Side-chain preferences of an antibody Fv against a Burkholderiales peptidase-domain protein

An arginine on a loop, met by both antibody chains, is the most distinctive residue of this site. It belongs to a Peptidase S24/S26A/S26B/S26C domain-containing protein from Burkholderiales, of which the sequence shown may be a single domain. All structures and outcomes here come from computation, and no assay stands behind them.

Target sequence: MVFKHMEAVPMLNKYEGLNLPIVQACQNAANSVPVIDLKFAAKQFSNYQQADTFDHVVLPAHLHASEGYFVARVEGDSMNKRIPPGAWCLFHFNPQGTRNGKIVVVQHRRISDPELGGQYTIKRYKSEKHFGENGVVNSVIVLKPESTNDKHEAIVLSAEDADEMLVVAEFLTVI

Starting Fv: VH: EVQLVESGGGLIQPGGSLRLSCAASGLLVSKKYMHWVRQAPGKGLEWVSVLSDKGESNYADSVKGRFTISRNNSKNTLYLQMNSLRAEDTAIYYCAREKNFSFSSWGQGTLVTVSS VL: DIQMTQSPSSVSASVGDRVTITCRASQGIIVNLAWYQQKPGKAPQLLIYAASELESGVPPRFSGSGSGTDFTLTITSLQPEDFASYYCQQSFNTNRFTFGGGTKVEIK

Folding the sequences together gives this model.
């Protein structure tokens, strides 16, 4: 008979700060949504995750689960005027309606954002008109930080750059 | 209009080398993520390699160390240098342009046959 | 590598049928999934990117759905030109894309 022993383990909490019930997808719990780890998009972490399921979280009673909703942690401070660093947030895949004015998760080859990794960023999406010489109006997309830390710069995407991006999700709220 | 035209395929013995070319128009290969994808006869698609706009590369494990992706910006041409060829490298090789993390444009392909 | 398991491997169908093809990722890939159509002797063509976004010029009878690990391509009314092979592809690992094994849609 093998005696099981426990060694002291560094404090690693996959769901630190998520003070809501965690359930398995197969339980079909009411008002639950998947929990997704956006930080570990790189291939070197793919072999450490359970392949076939996501854990789910039961939302607070004032929020209502819907198709395409998920919960993810946002680390870093680029949006800290709206999203506290380390906060767990509710998102919607494939956002509906206009994107202008919304906080979105964007993936783009030329974005390097250590807060999310994997060429993802979370920013306020703005479609802006820029008047060029002779009053010509051009539309560009500006991905704006909302941070008390002024090191964060807006990302300006030309029409060609906008064809190279992927809007993955819309931020709905902090939970 | 994006056009990609592969060339340089042919019959080669095992252990041999070939260089594939992909001449591009309607885009600059220096400013896009460019890929090679292959398809063995009667089989599915297999990703082979990527070259970034900054000249960084990665490879499928099956070809790593034997294949080298590169480009010549003045000729707007992507290359795949294939060394130490094996029978399992027999395939149609496609050049593909990435847009929105997907292959929006493909060449017609060039056939590489590796046999004794 | 992220493995993409595609099913069925083939399906026999008639013009007008609804066809559903599934693709399962070995780990969560959010919405980083594309679908391609390939006719015999031709290069693949992009149908859908980001799991559900139709590529320009793709007929609306094609649709994609899913997120996370389970994805579906649906053709709501097969046409003669739709008899082809279909492939899914993940782009979550942005430096190492992978394809599903393919699904051949054949005339019944």
């Amino acid at each position: 008979m093998v005696f099981k022993h426990m060694e002291a383990v560094p404090m690693l909490n996959k769901y630190e700060g998520l003070n809501l019930p965690i359930v398995q997808a197969c339980q079909n719990a009411a008002n639950s949504v998947p929990v997704i780890d956006l930080k570990f998009a790189a291939k070197q972490f793919s072999n450490y995750q359970q392949a076939d399921t996501f854990d789910h979280v039961v939302l607070p009673a004032h929020l209502h689960a819907s198709e395409g909703y998920f919960v993810a942690r946002v680390e870093g401070d680029s949006m800290n005027k709206r999203i506290p660093p380390g906060a767990w947030c509710l998102f919607h895949f494939n956002p509906q309606g206009t994107r202008n004015g919304k906080i979105v998760v964007v993936q783009h080859r030329r974005i390097s954002d250590p807060e999310l990794g994997g060429q993802y960023t979370i920013k306020r999406y703005k479609s802006e008109k820029h008047f060029g010489e002779n009053g010509v109006v051009n539309s560009v997309i500006v991905l704006k930080p909302e941070s008390t830390n002024d090191k964060h710069e807006a990302i300006v995407l030309s029409a060609e750059d906008a064809d190279e991006m992927l809007v993955v999700a819309e931020f709905l709220t902090v939970i | 209009e994006v056009q990609l035209v592969e060339s340089g395929g042919g019959l080669i013995q095992p252990g041999g080398s070939l260089r594939l070319s992909c001449a591009a128009s309607g885009l600059l290969v220096s400013k896009k993520y460019m890929h090679w994808v292959r398809q063995a006869p009667g089989k599915g698609l297999e990703w082979v390699s990527v070259l970034s706009d900054k000249g960084e590369s990665n490879y499928a494990d099956s070809v790593k160390g034997r294949f080298t992706i590169s480009r010549n910006n003045s000729k707007n041409t992507l290359y795949l240098q294939m060394n130490s060829l094996r029978a399992e490298d027999t395939a149609i090789y496609y050049c593909a342009r990435e847009k929105n993390f997907s292959f929006s444009s493909w060449g017609q392909g060039t056939l590489v046959t590796v046999s004794s | 590598d992220i493995q993409m398991t595609q099913s069925p491997s083939s399906v026999s169908a008639s013009v007008g049928d609804r066809v559903t093809i599934t693709c399962r990722a070995s780990q969560g890939i959010i919405v980083n999934l594309a679908w391609y159509q390939q006719k015999p002797g031709k290069a693949p063509q992009l149908l859908i990117y980001a799991a559900s976004e139709l590529e320009s010029g793709v007929p609306p009878r094609f649709s994609g759905s899913g997120s996370g690990t389970d994805f579906t391509l649906t053709i709501t009314s097969l046409q003669p030109e739709d008899f082809a092979s279909y492939y899914c592809q993940q782009s979550f690992n942005t430096n190492r894309f992978t394809f599903g094994g393919g699904t051949k849609v054949e005339i019944k």

Numbering is sequential along each chain. Antibody residues are marked VH or VL, and unmarked residues are the target's. The arginine, R109, initially pairs with VH E98, lies against VH Y33 and VH F101, and hydrogen bonds to the backbone of VL T94. VH also meets an acidic helical stretch containing D163 and E164, while VL covers a hydrophobic patch around F93 and V168. Each mutant is made from, and compared with, the working design, the best obtained up to that point.

VL I30M, in CDR-L1, gives a large predicted gain. The isoleucine rests on I36, F93 and V168; methionine keeps these and also reaches L38 and Y120. Its longer, unbranched side chain probably fills the patch more completely. Although VH R97 loses its salt bridge to E164, this mutant becomes the working design.

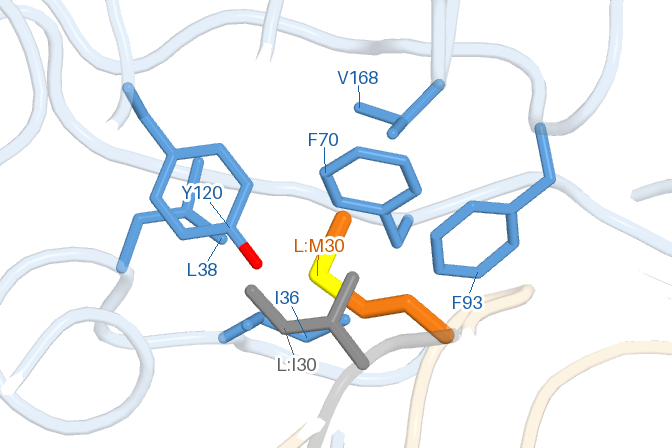
VL I30M among I36, L38, F93, Y120 and V168, with the old side chain gray, the new one orange and target residues blue. Throughout, dashed lines are the polar contacts of just the one model drawn; the text follows the consensus of the predictions, so the two can differ.

VL G28S, in the same loop, is predicted to be very harmful. Glycine only grazes F54, whereas serine sits against it, and VH N100 loses a hydrogen bond to the A162 backbone. The loop may need glycine's conformational freedom, though the contacts do not establish this.

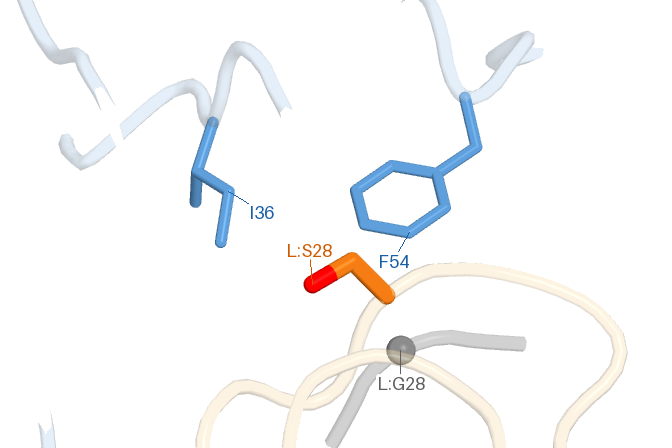
VL G28S near I36 and F54.

VL A50S/F92V is predicted to be neutral and is not kept. In CDR-L2, serine retains alanine's backbone hydrogen bond to N94 and its contact with L166, and adds a side-chain bond to N94. In CDR-L3, valine touches A41, as phenylalanine does, and also F45. The added contacts bring no net benefit.

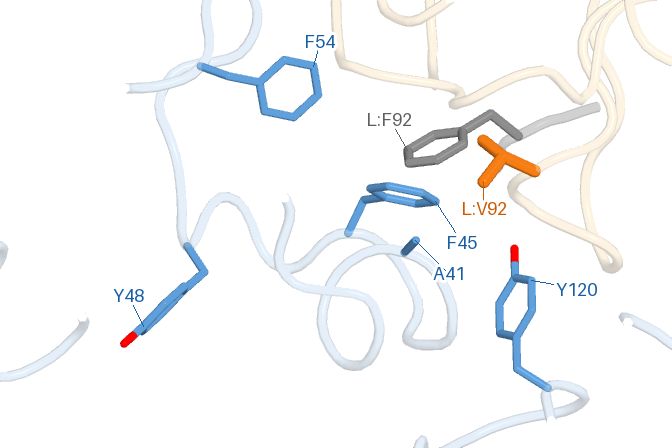
VL F92V with A41, F45, Y48, F54 and Y120.

With the framework mutation VL Y49R, the modelled interaction gets weaker. Tyrosine lies against L166, but arginine finds no lasting partner. A flexible, charged side chain is presumably a poorer cover for leucine than an aromatic ring.

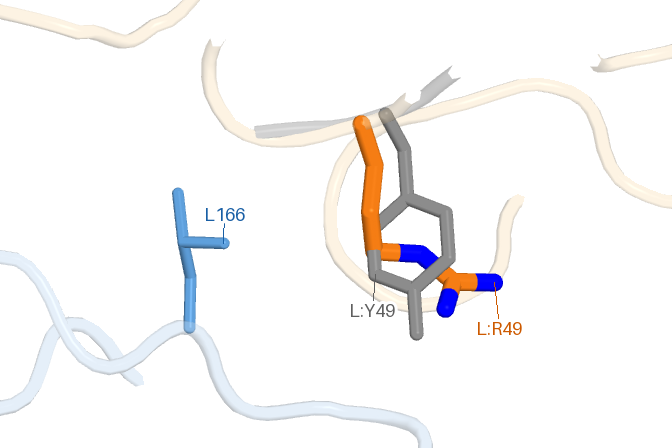
VL Y49R beside L166.

VH D53F, in CDR-H2, brings a large predicted loss. In the working design the aspartate forms a salt bridge with R110; with phenylalanine, the Fv cannot be placed reliably on the target. Lost charge and added bulk could both contribute.

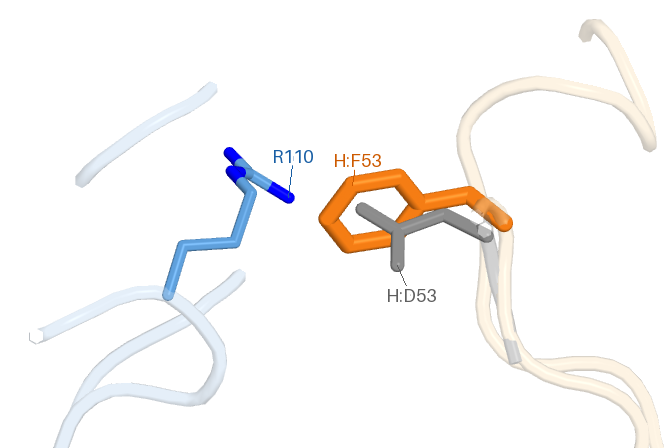
VH D53F near R110, overlaid on the working design's pose.

VH E98L, in CDR-H3, is predicted to be strongly deleterious. Glutamate pairs with R109, and the leucine mutant has no dependable binding geometry. Leucine is similar in size but cannot offset the arginine's charge, which suggests that the acidic group is what matters.

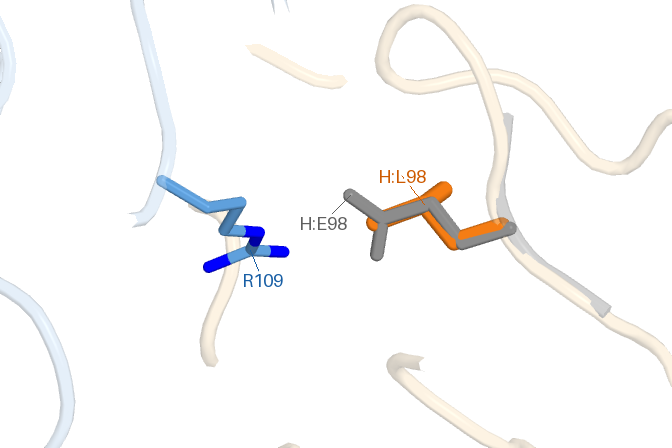
VH E98L near R109, overlaid on the working design's pose.

For VH N58V, in CDR-H2, the modelled interaction gets much weaker. Asparagine rests against F45, while valine leaves the arrangement of the complex uncertain. A hydrophobic residue might seem suited to a phenylalanine neighbour, and the contacts do not explain the loss.

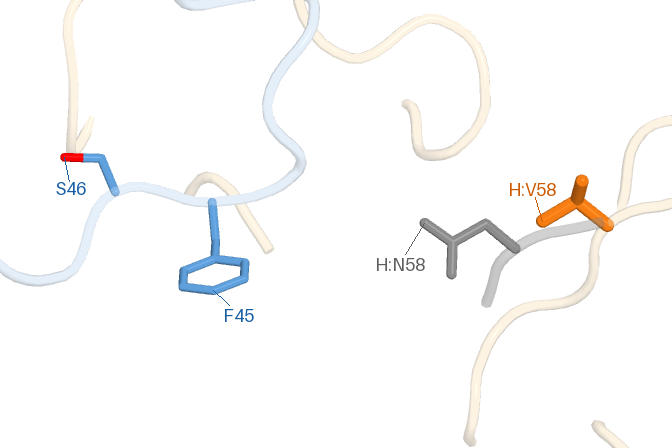
VH N58V near F45 and S46.

A large loss is predicted for VL S91H, in CDR-L3. Serine skims Q107, and histidine makes only marginal contact with Q107 and L166. VL N32 gains a hydrogen bond to Y120, but VL V31 leaves V168, VL E53 loses its salt bridge to R99, and VH N100 loses its bond to A162. The larger ring probably displaces its neighbours.

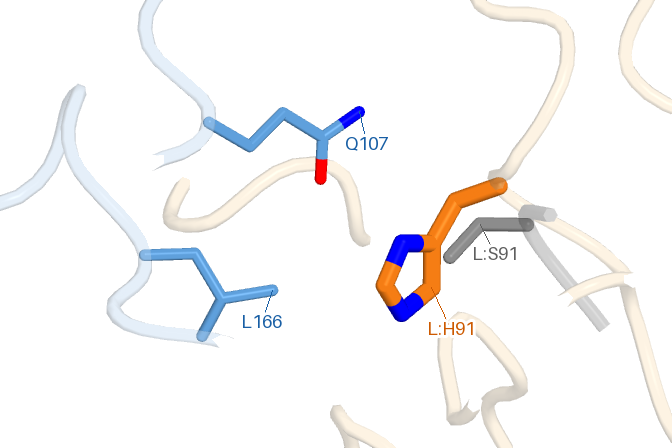
VL S91H beside Q107 and L166.

VH D53S is predicted to be very harmful. Serine gives up the R110 salt bridge without replacing it, and the contacts of VH K32 with E164, VL M30 with I36 and VL F92 with A41 also disappear. Since both a small and a large neutral residue fare badly here, bulk alone is an unlikely explanation, and the carboxylate appears important in this design.

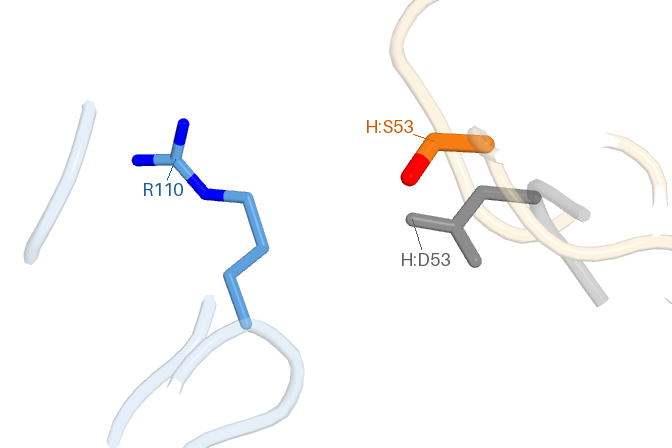
VH D53S near R110.

VL A50R/T94R is predicted to be strongly deleterious. The original residues hydrogen bond through their backbones to N94 and R109, respectively, and the mutant yields no trustworthy placement. Crowding near L166 or repulsion from R109 is plausible, but the two mutations cannot be judged separately.

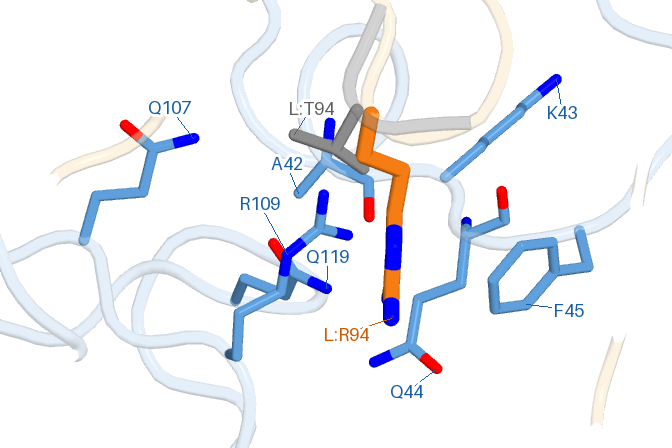
VL T94R near Q44, F45, Q107, R109 and Q119, overlaid on the working design's pose.

VH Y33S, in CDR-H1, makes the modelled interaction much weaker. Serine still touches R109 and even adds a hydrogen bond to it, but VL M30 loses I36 and L38, and VL Y49 loses L166. The tyrosine ring likely gives the arginine a broad supporting surface that one hydrogen bond cannot replace.

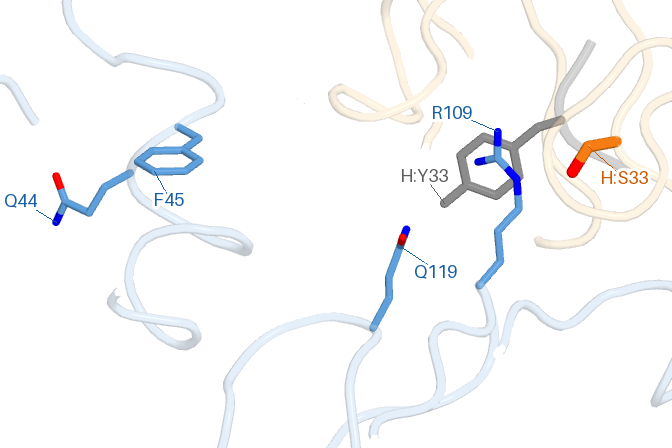
VH Y33S with Q44, F45, R109 and Q119.

VH N100A with VL T94P is predicted to be beneficial. In CDR-H3, asparagine bonds to the backbones of A162, D163 and M165; alanine instead sits against E164 and bonds to it through its own backbone. Proline preserves threonine's backbone bond to R109 and adds contact with F45, perhaps also stiffening CDR-L3. VH R97 regains E164 and VL N93 bonds to the F45 backbone, while VL Y49 leaves L166. Neither mutation can be credited alone, and both enter the working design.

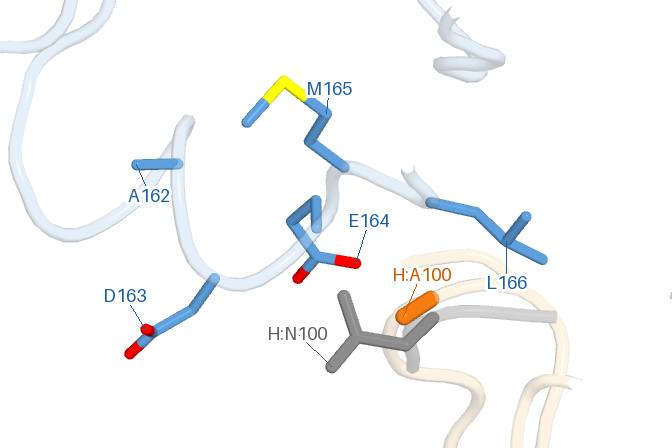
VH N100A beside A162, D163, E164, M165 and L166.

VH M34I, in CDR-H1, is predicted to be harmless but offers no gain, and is set aside. Neither side chain has a persistent target contact. The bond from VL N93 to F45 disappears without evident cost.

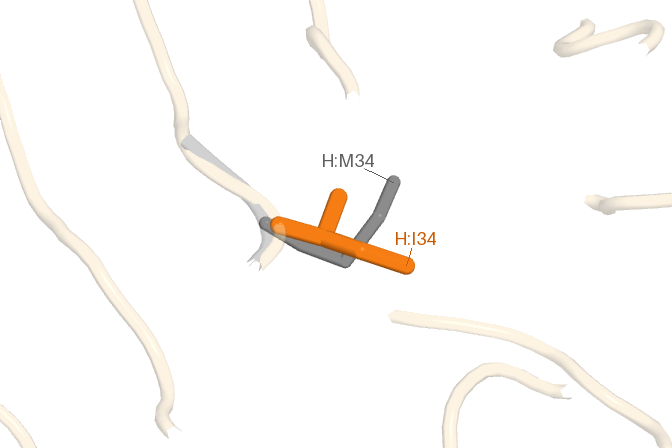
VH M34I, with no target residue close enough to draw.

VH K32Y with VL N32H produces a predicted gain. In CDR-H1, lysine's salt bridges to E160 and E164 give way to a tyrosine that hydrogen bonds to E160 and lies against E164, while VH K31 and VH K99 now pair with E160 and D163. In CDR-L1, histidine keeps asparagine's bond to Q107, adds one to Y120, and contacts Y120, L166 and V168. Both rings combine polar bonding with packing, which may explain their joint benefit. VH R97 and VL N93 lose their partners, and VH D53 loses R110, so that salt bridge is not indispensable in every background. The pair is carried into the working design.

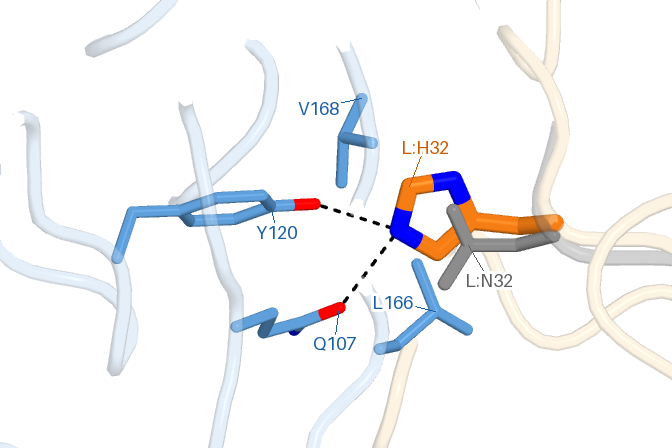
VL N32H with Q107, Y120, L166 and V168.

VH M34I with VL N93D leaves the modelled interaction essentially unchanged and is not adopted. The isoleucine again stays clear of the target, while aspartate, in CDR-L3, touches F45 where asparagine has no stable contact. VH R97 recovers its salt bridge to E164 as VH K99 loses its own to D163, possibly an even exchange.

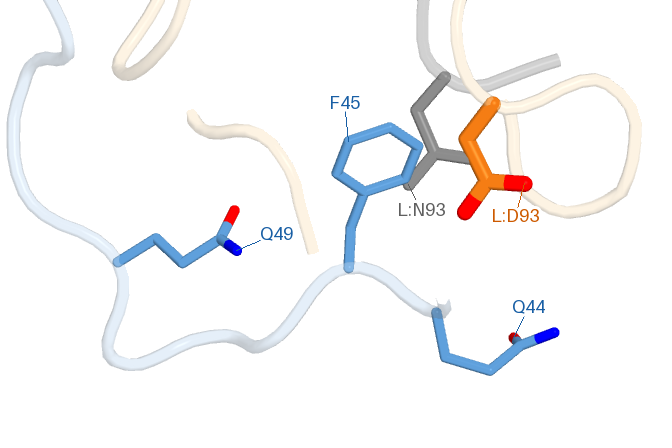
VL N93D near Q44, F45 and Q49.

VH M34I with VL E53D is predicted to be neutral, and the working design stands. In CDR-L2, aspartate maintains glutamate's salt bridge to R99, suggesting that either length of acid serves. VH I34 makes no contact, and the same exchange between VH R97 and VH K99 recurs.

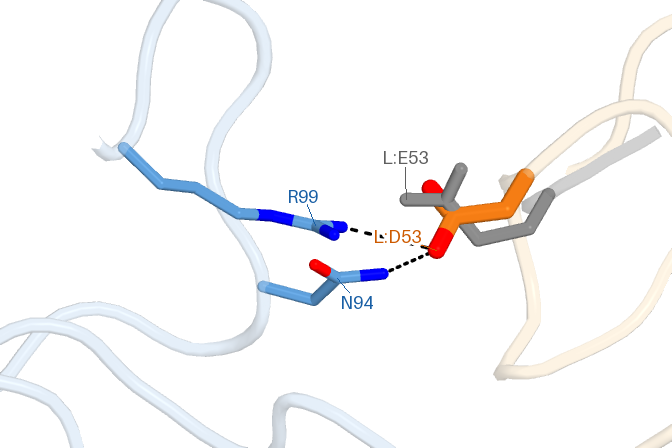
VL E53D beside N94 and R99.

VH Y32V/Y33V is predicted to be harmful. VH V32 loses tyrosine's contacts with E160 and E164, although VH V33 still touches R109. VH K31 loses E160, and VL M30 and VL V31 lose V168, despite restored salt bridges from VH D53 to R110 and VH R97 to E164. Valine is probably too short to stand in for these rings, though the share of each mutation is unknown.

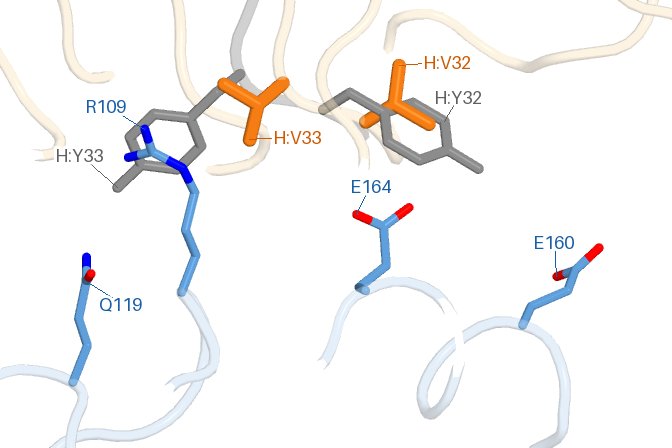
VH Y32V/Y33V with R109, Q119, E160 and E164.

The best design overall carries VH K32Y/N100A and VL I30M/N32H/T94P. Its interface is modelled with confidence, and its predicted interaction is much stronger than that of the starting Fv.

Final Fv: VH: EVQLVESGGGLIQPGGSLRLSCAASGLLVSKYYMHWVRQAPGKGLEWVSVLSDKGESNYADSVKGRFTISRNNSKNTLYLQMNSLRAEDTAIYYCAREKAFSFSSWGQGTLVTVSS VL: DIQMTQSPSSVSASVGDRVTITCRASQGIMVHLAWYQQKPGKAPQLLIYAASELESGVPPRFSGSGSGTDFTLTITSLQPEDFASYYCQQSFNPNRFTFGGGTKVEIK

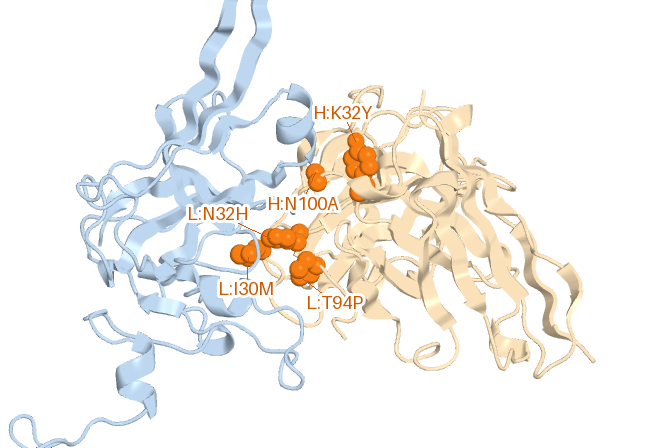
The final complex, with the target pale blue, the Fv pale orange and side chains that differ from the start shown as orange spheres.

At this site, the predictions favor an acid at VH 98 and an aromatic ring at VH 33 around R109, accompanied by VH F101, which is never varied. They favor a long, flexible hydrophobic residue at VL 30 for the patch of I36, F93, Y120 and V168. Rings able to hydrogen bond are favored as a pair, with VH Y32 facing E160 and E164 and VL H32 facing Q107 and Y120; VH A100 and VL P94 are likewise supported only together. Aspartate is preferred at VH 53, near R110, and either acid suits VL 53, opposite R99.

The predictions argue against removing the acids at VH 53 and VH 98, shrinking the CDR-H1 tyrosines, enlarging VL G28 or VL S91, placing valine at VH 58, and introducing arginine at VL 49 or jointly at VL 50 and VL 94. An added hydrogen bond or salt bridge is not enough for a predicted gain, particularly when packing on the hydrophobic patch is lost with it.